The target, a MarR family protein from Actinomyces massiliensis: MTTAQFTAMAALANGERTQAEVAVAIAVDPRNIGATVKQLVAVGWVQTRRHPEDARARLLSLTPEGQAWWSALQPTLRTERERFFQALTPKELSTLEDLLGRLESFHAGGSTNARDVEELDI

The starting design, a 71-residue minibinder: MIEEFDDEFRAVRSLPPDDPDARRQRREFLAGYEQRKAYVKSHYPPDSKEGRVLLRLLRVQHAYIRRILSQ

Folding the sequences together gives this model.
Amino acid sequence: MTTAQFTAMAALANGERTQAEVAVAIAVDPRNIGATVKQLVAVGWVQTRRHPEDARARLLSLTPEGQAWWSALQPTLRTERERFFQALTPKELSTLEDLLGRLESFHAGGSTNARDVEELDI
Amino acid sequence: MIEEFDDEFRAVRSLPPDDPDARRQRREFLAGYEQRKAYVKSHYPPDSKEGRVLLRLLRVQHAYIRRILSQ
């Protein structure tokens, strides 16, 4: 399953969305979402229908099978989250968050002058 | 999937600074930032410490590559 497929399923887990709304939610160019949707329809996890108030809009929702698959996946996702961080205690994780904040500030501070931004021709 | 994000970052970080293709690849990495953010937000609860740590890691990666690309 691709990142785009996964995030599309997540965007639909809480209800029906237009195809344009899903493209925004998963940060995919609207011209590219069609392939993702087609693949999810082909496996039977997503269904489409025309928007009742705008015939040019397409509504997407999880099928009963797609919803069941997404719900059954959630314990696996919880286990993966725990495994990824298992080497760290909760306190060590908090320290890591703070240390990453210091790195973020350092690298973002490479140019702090508004005139430098203007000169770089934003 | 998270391991793949780190592998992609390391790949573009390791490119020689004067490699003519390096600037293009780093721009492509930066263009994927919103998708990586959306993935973390969909995989982790919004108030989870793990989610916050990963989102901050993505911001560090983004800030770092943007900084070296602007030099």
């Amino acid at each position: 399953m691709t990142t785009a497929q996964f995030t599309a399923m997540a965007a639909l887990a809480n209800g029906e969305r237009t195809q344009a709304e899903v493209a925004v939610a998963i940060a995919v160019d609207p011209r590219n979402i069609g392939a993702t949707v087609k693949q999810l329809v082909a496996v039977g996890w997503v269904q489409t229908r025309r928007h009742p108030e705008d015939a040019r809009a397409r509504l997407l929702s999880l099928t009963p099978e797609g919803q069941a698959w997404w719900s059954a996946l959630q314990p696996t996702l919880r286990t993966e989250r725990e495994r990824f961080f298992q080497a760290l205690t909760p306190k060590e994780l908090s320290t890591l968050e703070d240390l990453l904040g210091r790195l973020e500030s350092f690298h973002a501070g490479g140019s702090t002058n508004a005139r430098d931004v203007e000169e770089l021709d934003i | 999937m998270i391991e793949e994000f780190d592998d992609e970052f390391r790949a573009v970080r390791s490119l020689p600074p004067d490699d003519p293709d390096a600037r293009r690849q780093r721009r492509e990495f930066l263009a994927g930032y919103e998708q990586r953010k959306a993935y973390v937000k969909s995989h982790y609860p919004p108030d989870s410490k793990e989610g916050r740590v990963l989102l901050r890691l993505l911001r560090v990666q983004h800030a770092y590559i943007r900084r070296i690309l602007s030099q």

The binder's helix 2 lies against target residues T3, F6, T7 and I26 to V28, and the following loop meets target R81 and F85. Helix 3 runs along the target from L93 to H107, a stretch of leucines and glutamates. Every structure and binding outcome here is computed, not measured. Each mutant is compared with the template, meaning the best design so far.

Problem: Imagine the starting design with Q35Y, Y64Q and R67Y. How does its predicted affinity compare?

Solution: It is lower. In the template, binder Q35 rests on target A27 and V28, while binder Y64 and R67 both contact target H107. The mutant cannot be placed reliably, so no single mutation can be blamed.

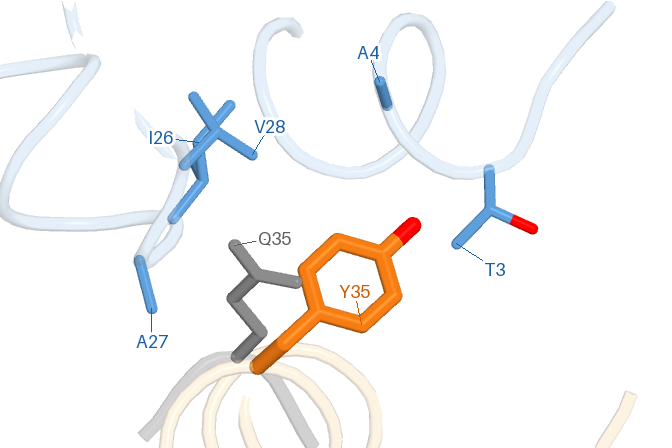
Q35Y near target T3, A4, A27 and V28, with the old side chain gray, the new one orange and target residues blue. The close-ups each come from a single predicted structure, whose polar contacts are dashed; the text counts only contacts that most of the models share.

Problem: Is K49Y with R52E and R56E an upgrade?

Solution: No, it is a large predicted downgrade. Binder K49 hydrogen-bonds to target S94, and binder R52 and R56 form salt bridges with target E97 and E104. The mutant's pose is uncertain, but setting glutamates against glutamates plausibly turns attraction into repulsion.

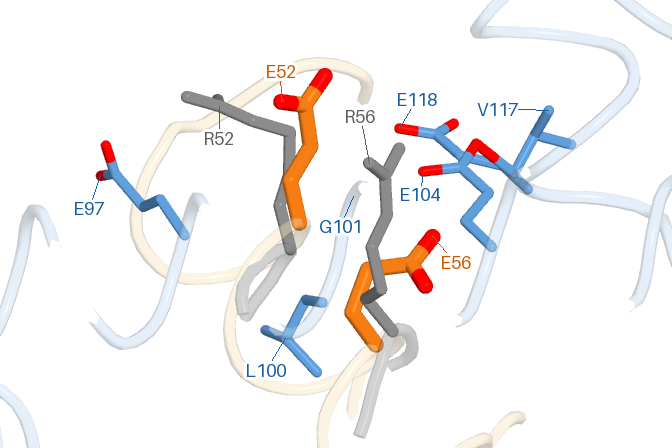
R52E and R56E near target E97, L100, G101 and E104.

Problem: What is the call on H43F, Y44F and R52K: keep, cut or indifferent?

Solution: Indifferent; predicted binding is flat. Binder F43 preserves the histidine's contacts with target F6, L77 and R81. Binder F44 loses target F85, and K52 gives up the salt bridge to target E97. Gains elsewhere, such as binder V53 reaching target F85, may compensate. The template stays.

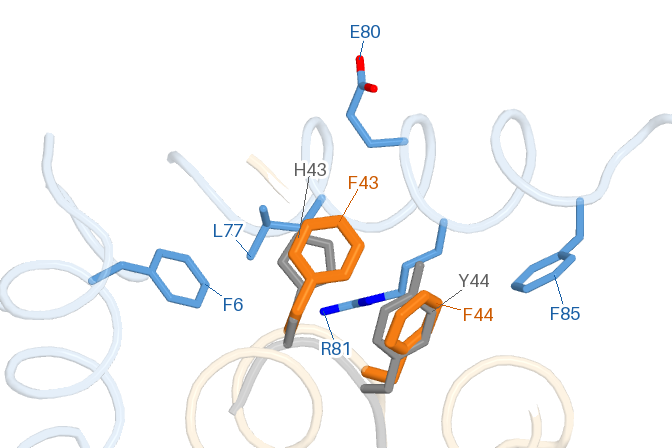
H43F and Y44F near target F6, L77, R81 and F85.

Problem: How would you characterise the outcome of S42A?

Solution: Predicted binding improves. In helix 2, the serine only grazes target F6, T7 and A10, whereas alanine settles against F6 and T7. A methyl group probably suits this largely nonpolar spot better than a hydroxyl, and alanine also favors helices. S42A joins the template.

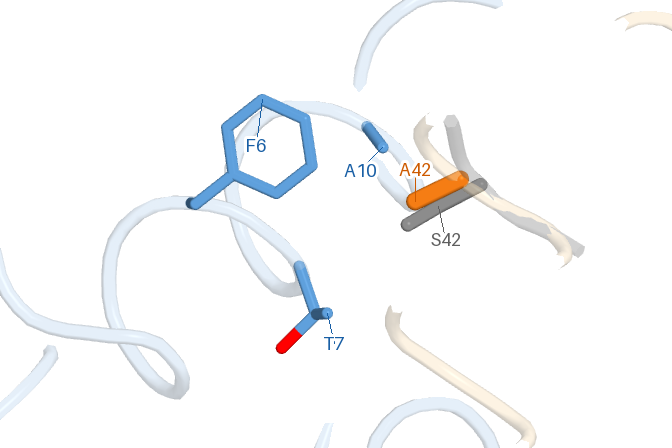
S42A near target F6, T7 and A10.

Problem: Is R67Y alone a gain or a loss?

Solution: A predicted loss. Near the end of helix 3, the arginine lies against target H107 and hydrogen-bonds to it. Tyrosine finds no lasting contact, and binder V60 and Y64 lose their hold on target L100 and H107, respectively. The long, flexible arginine seems to secure this end of the helix.

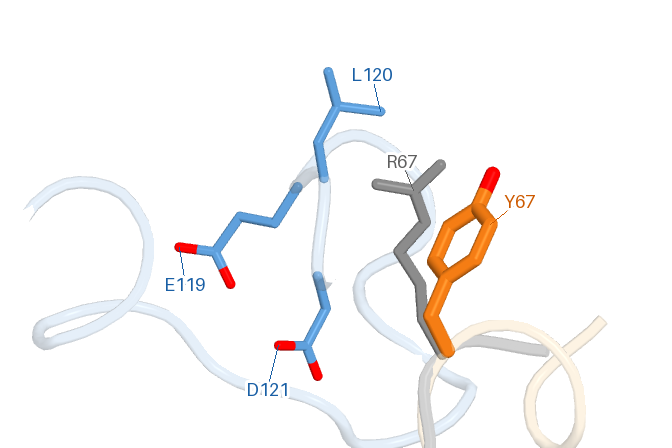
R67Y near target E119, L120 and D121, with the old binder laid onto the new pose.

Problem: Does combining Y39H, V53L and R67F weaken binding?

Solution: Yes, the prediction is far weaker. Binder Y39 normally covers target T3, F6 and T7, and binder V53 nestles against target L93, L96 and E97. With no dependable pose, the causes cannot be separated, though losing binder R67 has already proved costly.

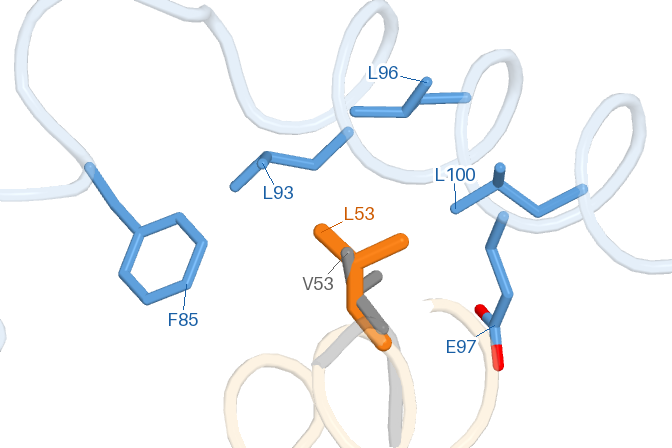
V53L near target F85, L93, L96, E97 and L100.

Problem: Picture the template with only R56Q changed. How does its affinity compare?

Solution: It is predicted to be comparable. In helix 3, the arginine contacts target L100 and G101 and forms a salt bridge with E104. Glutamine retains only L100, so the bridge appears dispensable here. The template keeps its arginine.

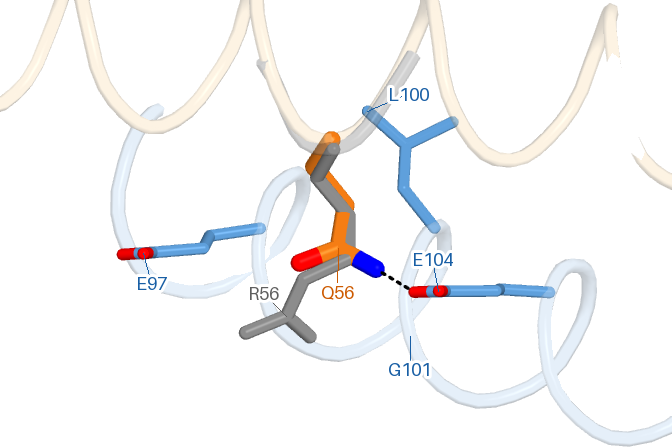
R56Q near target E97, L100, G101 and E104.

Problem: Is S70A an upgrade?

Solution: No, it is a sideways move in the prediction, and is not adopted. This position is at the tip of helix 3, where neither side chain makes lasting contact with the target.

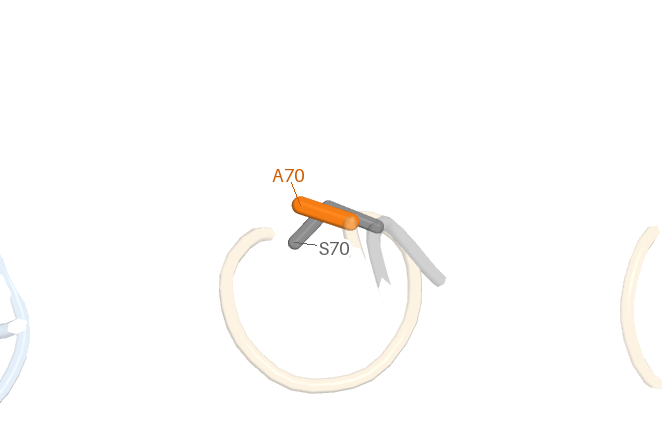
S70A, with no target residue close enough to draw.

Problem: Keep, cut or indifferent on I2V?

Solution: Indifferent; computed binding hardly moves. At the start of helix 1, valine meets target F84 just as isoleucine does, so the extra carbon apparently adds little. The template is unchanged.

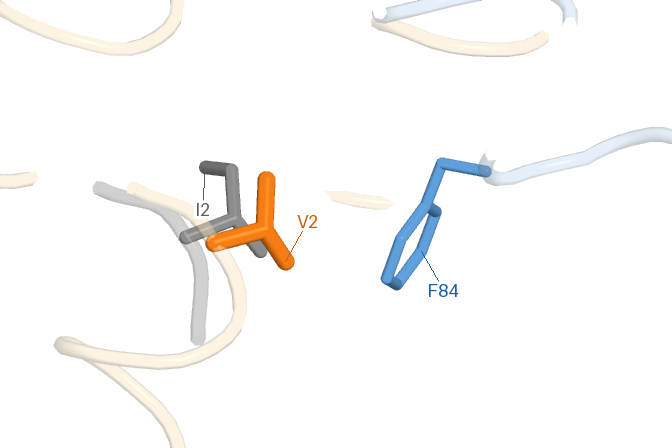
I2V beside target F84.

Problem: How would you describe the effect of A38M?

Solution: Predicted binding is unchanged. Both side chains reach from helix 2 to target I26. The longer methionine finds no new partner, and binder A42 loses touch with target T7. Alanine stays.

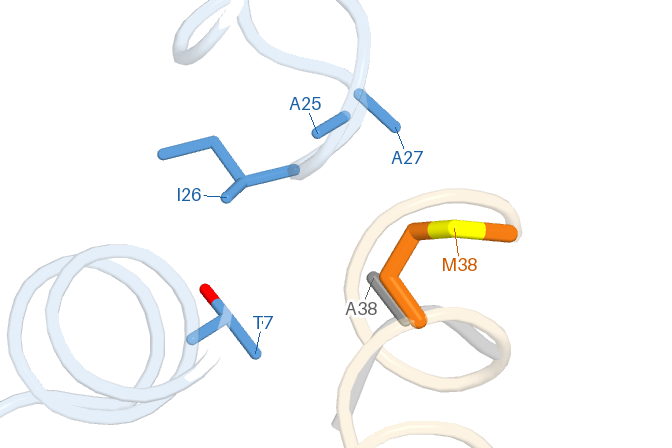
A38M near target T7, A25, I26 and A27.

Problem: Would you call P45Y a gain or a loss?

Solution: A loss, by the prediction. The proline, in the loop between helices 2 and 3, rests against target R81. Tyrosine does not hold that contact, and binder A42 slips off target T7. Proline's rigid ring may also help shape the loop.

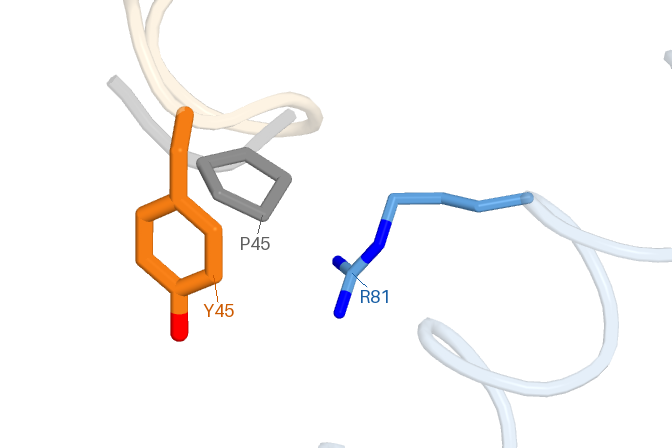
P45Y beside target R81.

Problem: Do M1R, A42V and R56H together weaken binding?

Solution: Yes, they are predicted to. Binder M1 only brushes target T3, and arginine makes no stable contact there. Binder V42 trades target F6 for A10 and A11, while H56 replaces the salt bridge to target E104 with a hydrogen bond. The whole binder shifts, perhaps pushed by the bulkier valine, though that mutation is not tested alone.

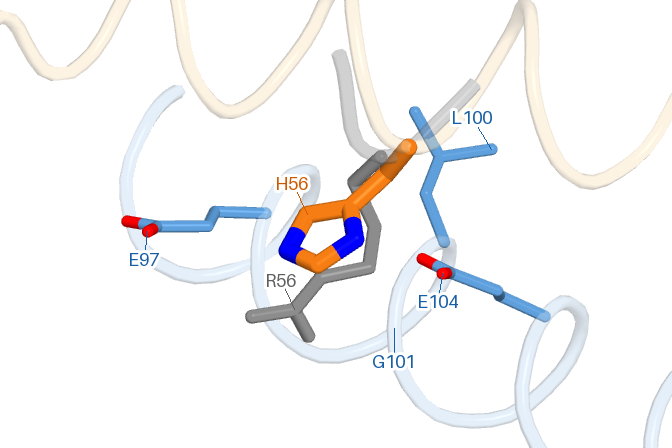
R56H near target E97, L100, G101 and E104.

Problem: Suppose the template gains Q35Y, H43L and K49I. How does its affinity compare?

Solution: The predicted affinity is higher. Binder Y35 leaves target A27 but keeps V28, reaches T3 and A4, and hydrogen-bonds to the A4 backbone. Binder L43 touches less than histidine does, retaining target F6 and the backbone hydrogen bond to R81. Binder I49 gives up the hydrogen bond to target S94 but sits against it and L93, a natural partner for a nonpolar side chain.

All three mutations enter the template, with the credit undivided. Q35Y also appears in the first mutant, whose decline may therefore owe more to its companions.

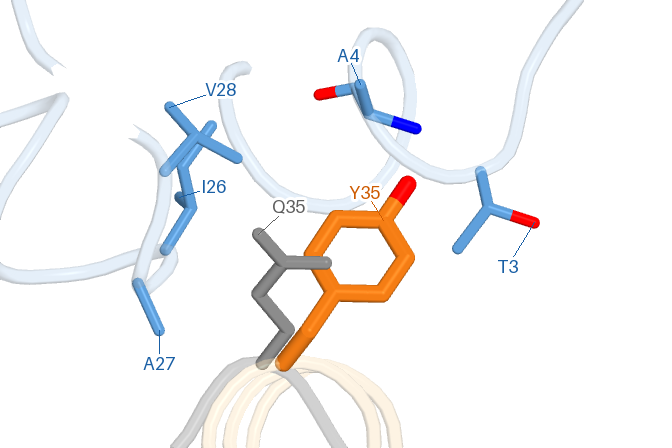
Q35Y near target T3, A4, I26, A27 and V28.

Problem: Is R56Q an upgrade on this new template?

Solution: Yes, it is a predicted upgrade, and it is carried forward. The arginine here bridges to target E97 and E104. Glutamine gives up both salt bridges but hydrogen-bonds to E104 and stays against L100 and G101. Binder V60 also regains target L100, and binder R67 hydrogen-bonds to target H107, suggesting that helix 3 seats better. The same mutation was neutral earlier, so its value evidently depends on the rest of the binder.

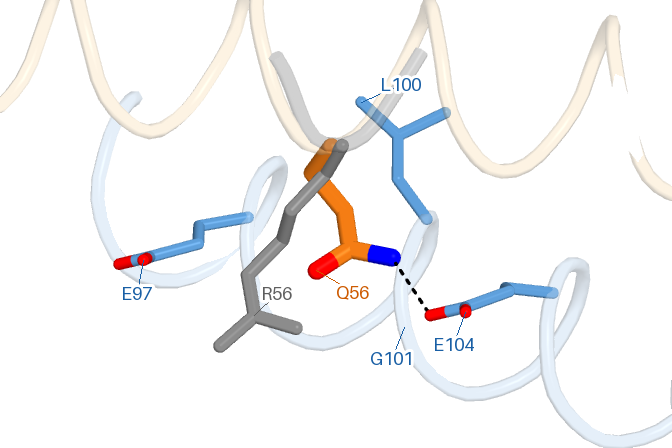
R56Q near target E97, L100, G101 and E104.

Problem: What is the call on A42L, R59H and R67W: keep, cut or indifferent?

Solution: Cut; predicted binding worsens. Binder L42 leaves target F6 for A10, A11 and I26. Binder H59 reduces a salt bridge with target E104 to a hydrogen bond, and W67 lets go of target H107. The binder shifts, and its loop loses contacts with target R81 and F85. This echoes earlier results at binder positions 42 and 67, without isolating either.

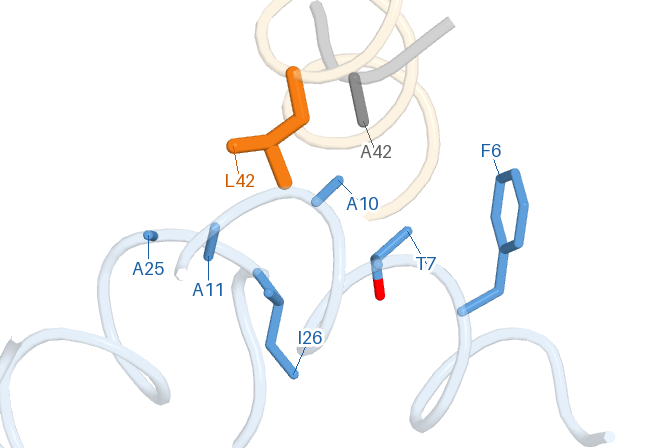
A42L near target F6, T7, A10, A11 and I26.

Problem: How would you characterise the outcome of E34R?

Solution: Predicted binding is severely impaired. Glutamate and arginine alike only skim target A27 from helix 2, so the contacts do not explain the drop. The charge reversal might disturb the binder itself or its longer-range electrostatics.

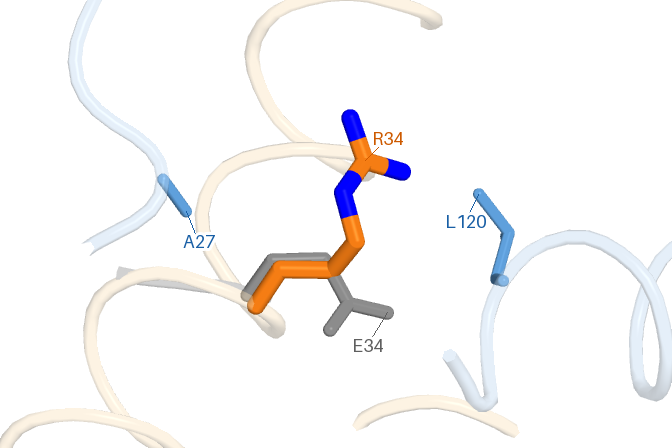
E34R near target A27 and L120.

Problem: On the current template, is S70A a gain or a loss?

Solution: Neither; the prediction is again a wash. The tip of helix 3 still has no lasting partner on the target, and serine stays.

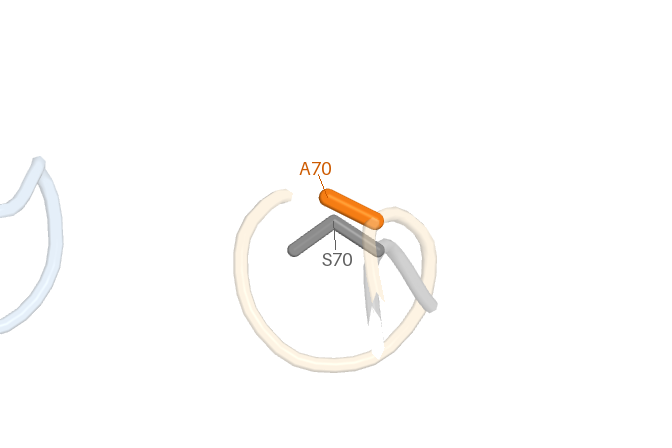
S70A, with no target residue within drawing range.

The best design carries Q35Y, S42A, H43L, K49I and R56Q. It is predicted to bind far better than the start, with a confidently modelled interface.

Its sequence: MIEEFDDEFRAVRSLPPDDPDARRQRREFLAGYEYRKAYVKALYPPDSIEGRVLLQLLRVQHAYIRRILSQ

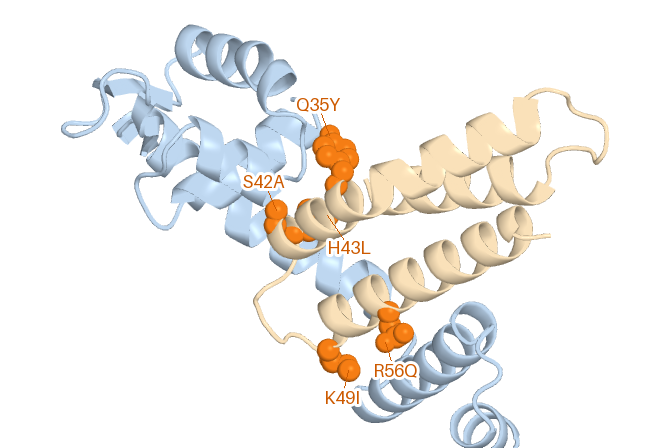
The final complex, with the target pale blue, the binder pale orange and the side chains that differ from the start shown as orange spheres.

What does this target want from a binder? On helix 2, the predictions favor a small nonpolar side chain at position 42, against target F6 and T7. Valine and leucine there appear only in weaker, shifted mutants. Binder Y35, L43 and I49 are favored as a set, with Y39 covering target T3 and F6. In the loop, binder P45 is worth keeping against target R81.

On helix 3, the best model lays binder I49, V53, L54, L57 and V60 along the nonpolar strip from target F85 to L103. Polar side chains meet the glutamates beside it: binder R52 pairs with target E97, and binder Q56 and R59 with target E104. Binder R67 holds target H107, while the changes tried at binder positions 2, 38 and 70 matter little.

The predictions argue against aromatic replacements for binder P45 or R67, against arginine in place of binder E34, and probably against acidic side chains facing the target's glutamates.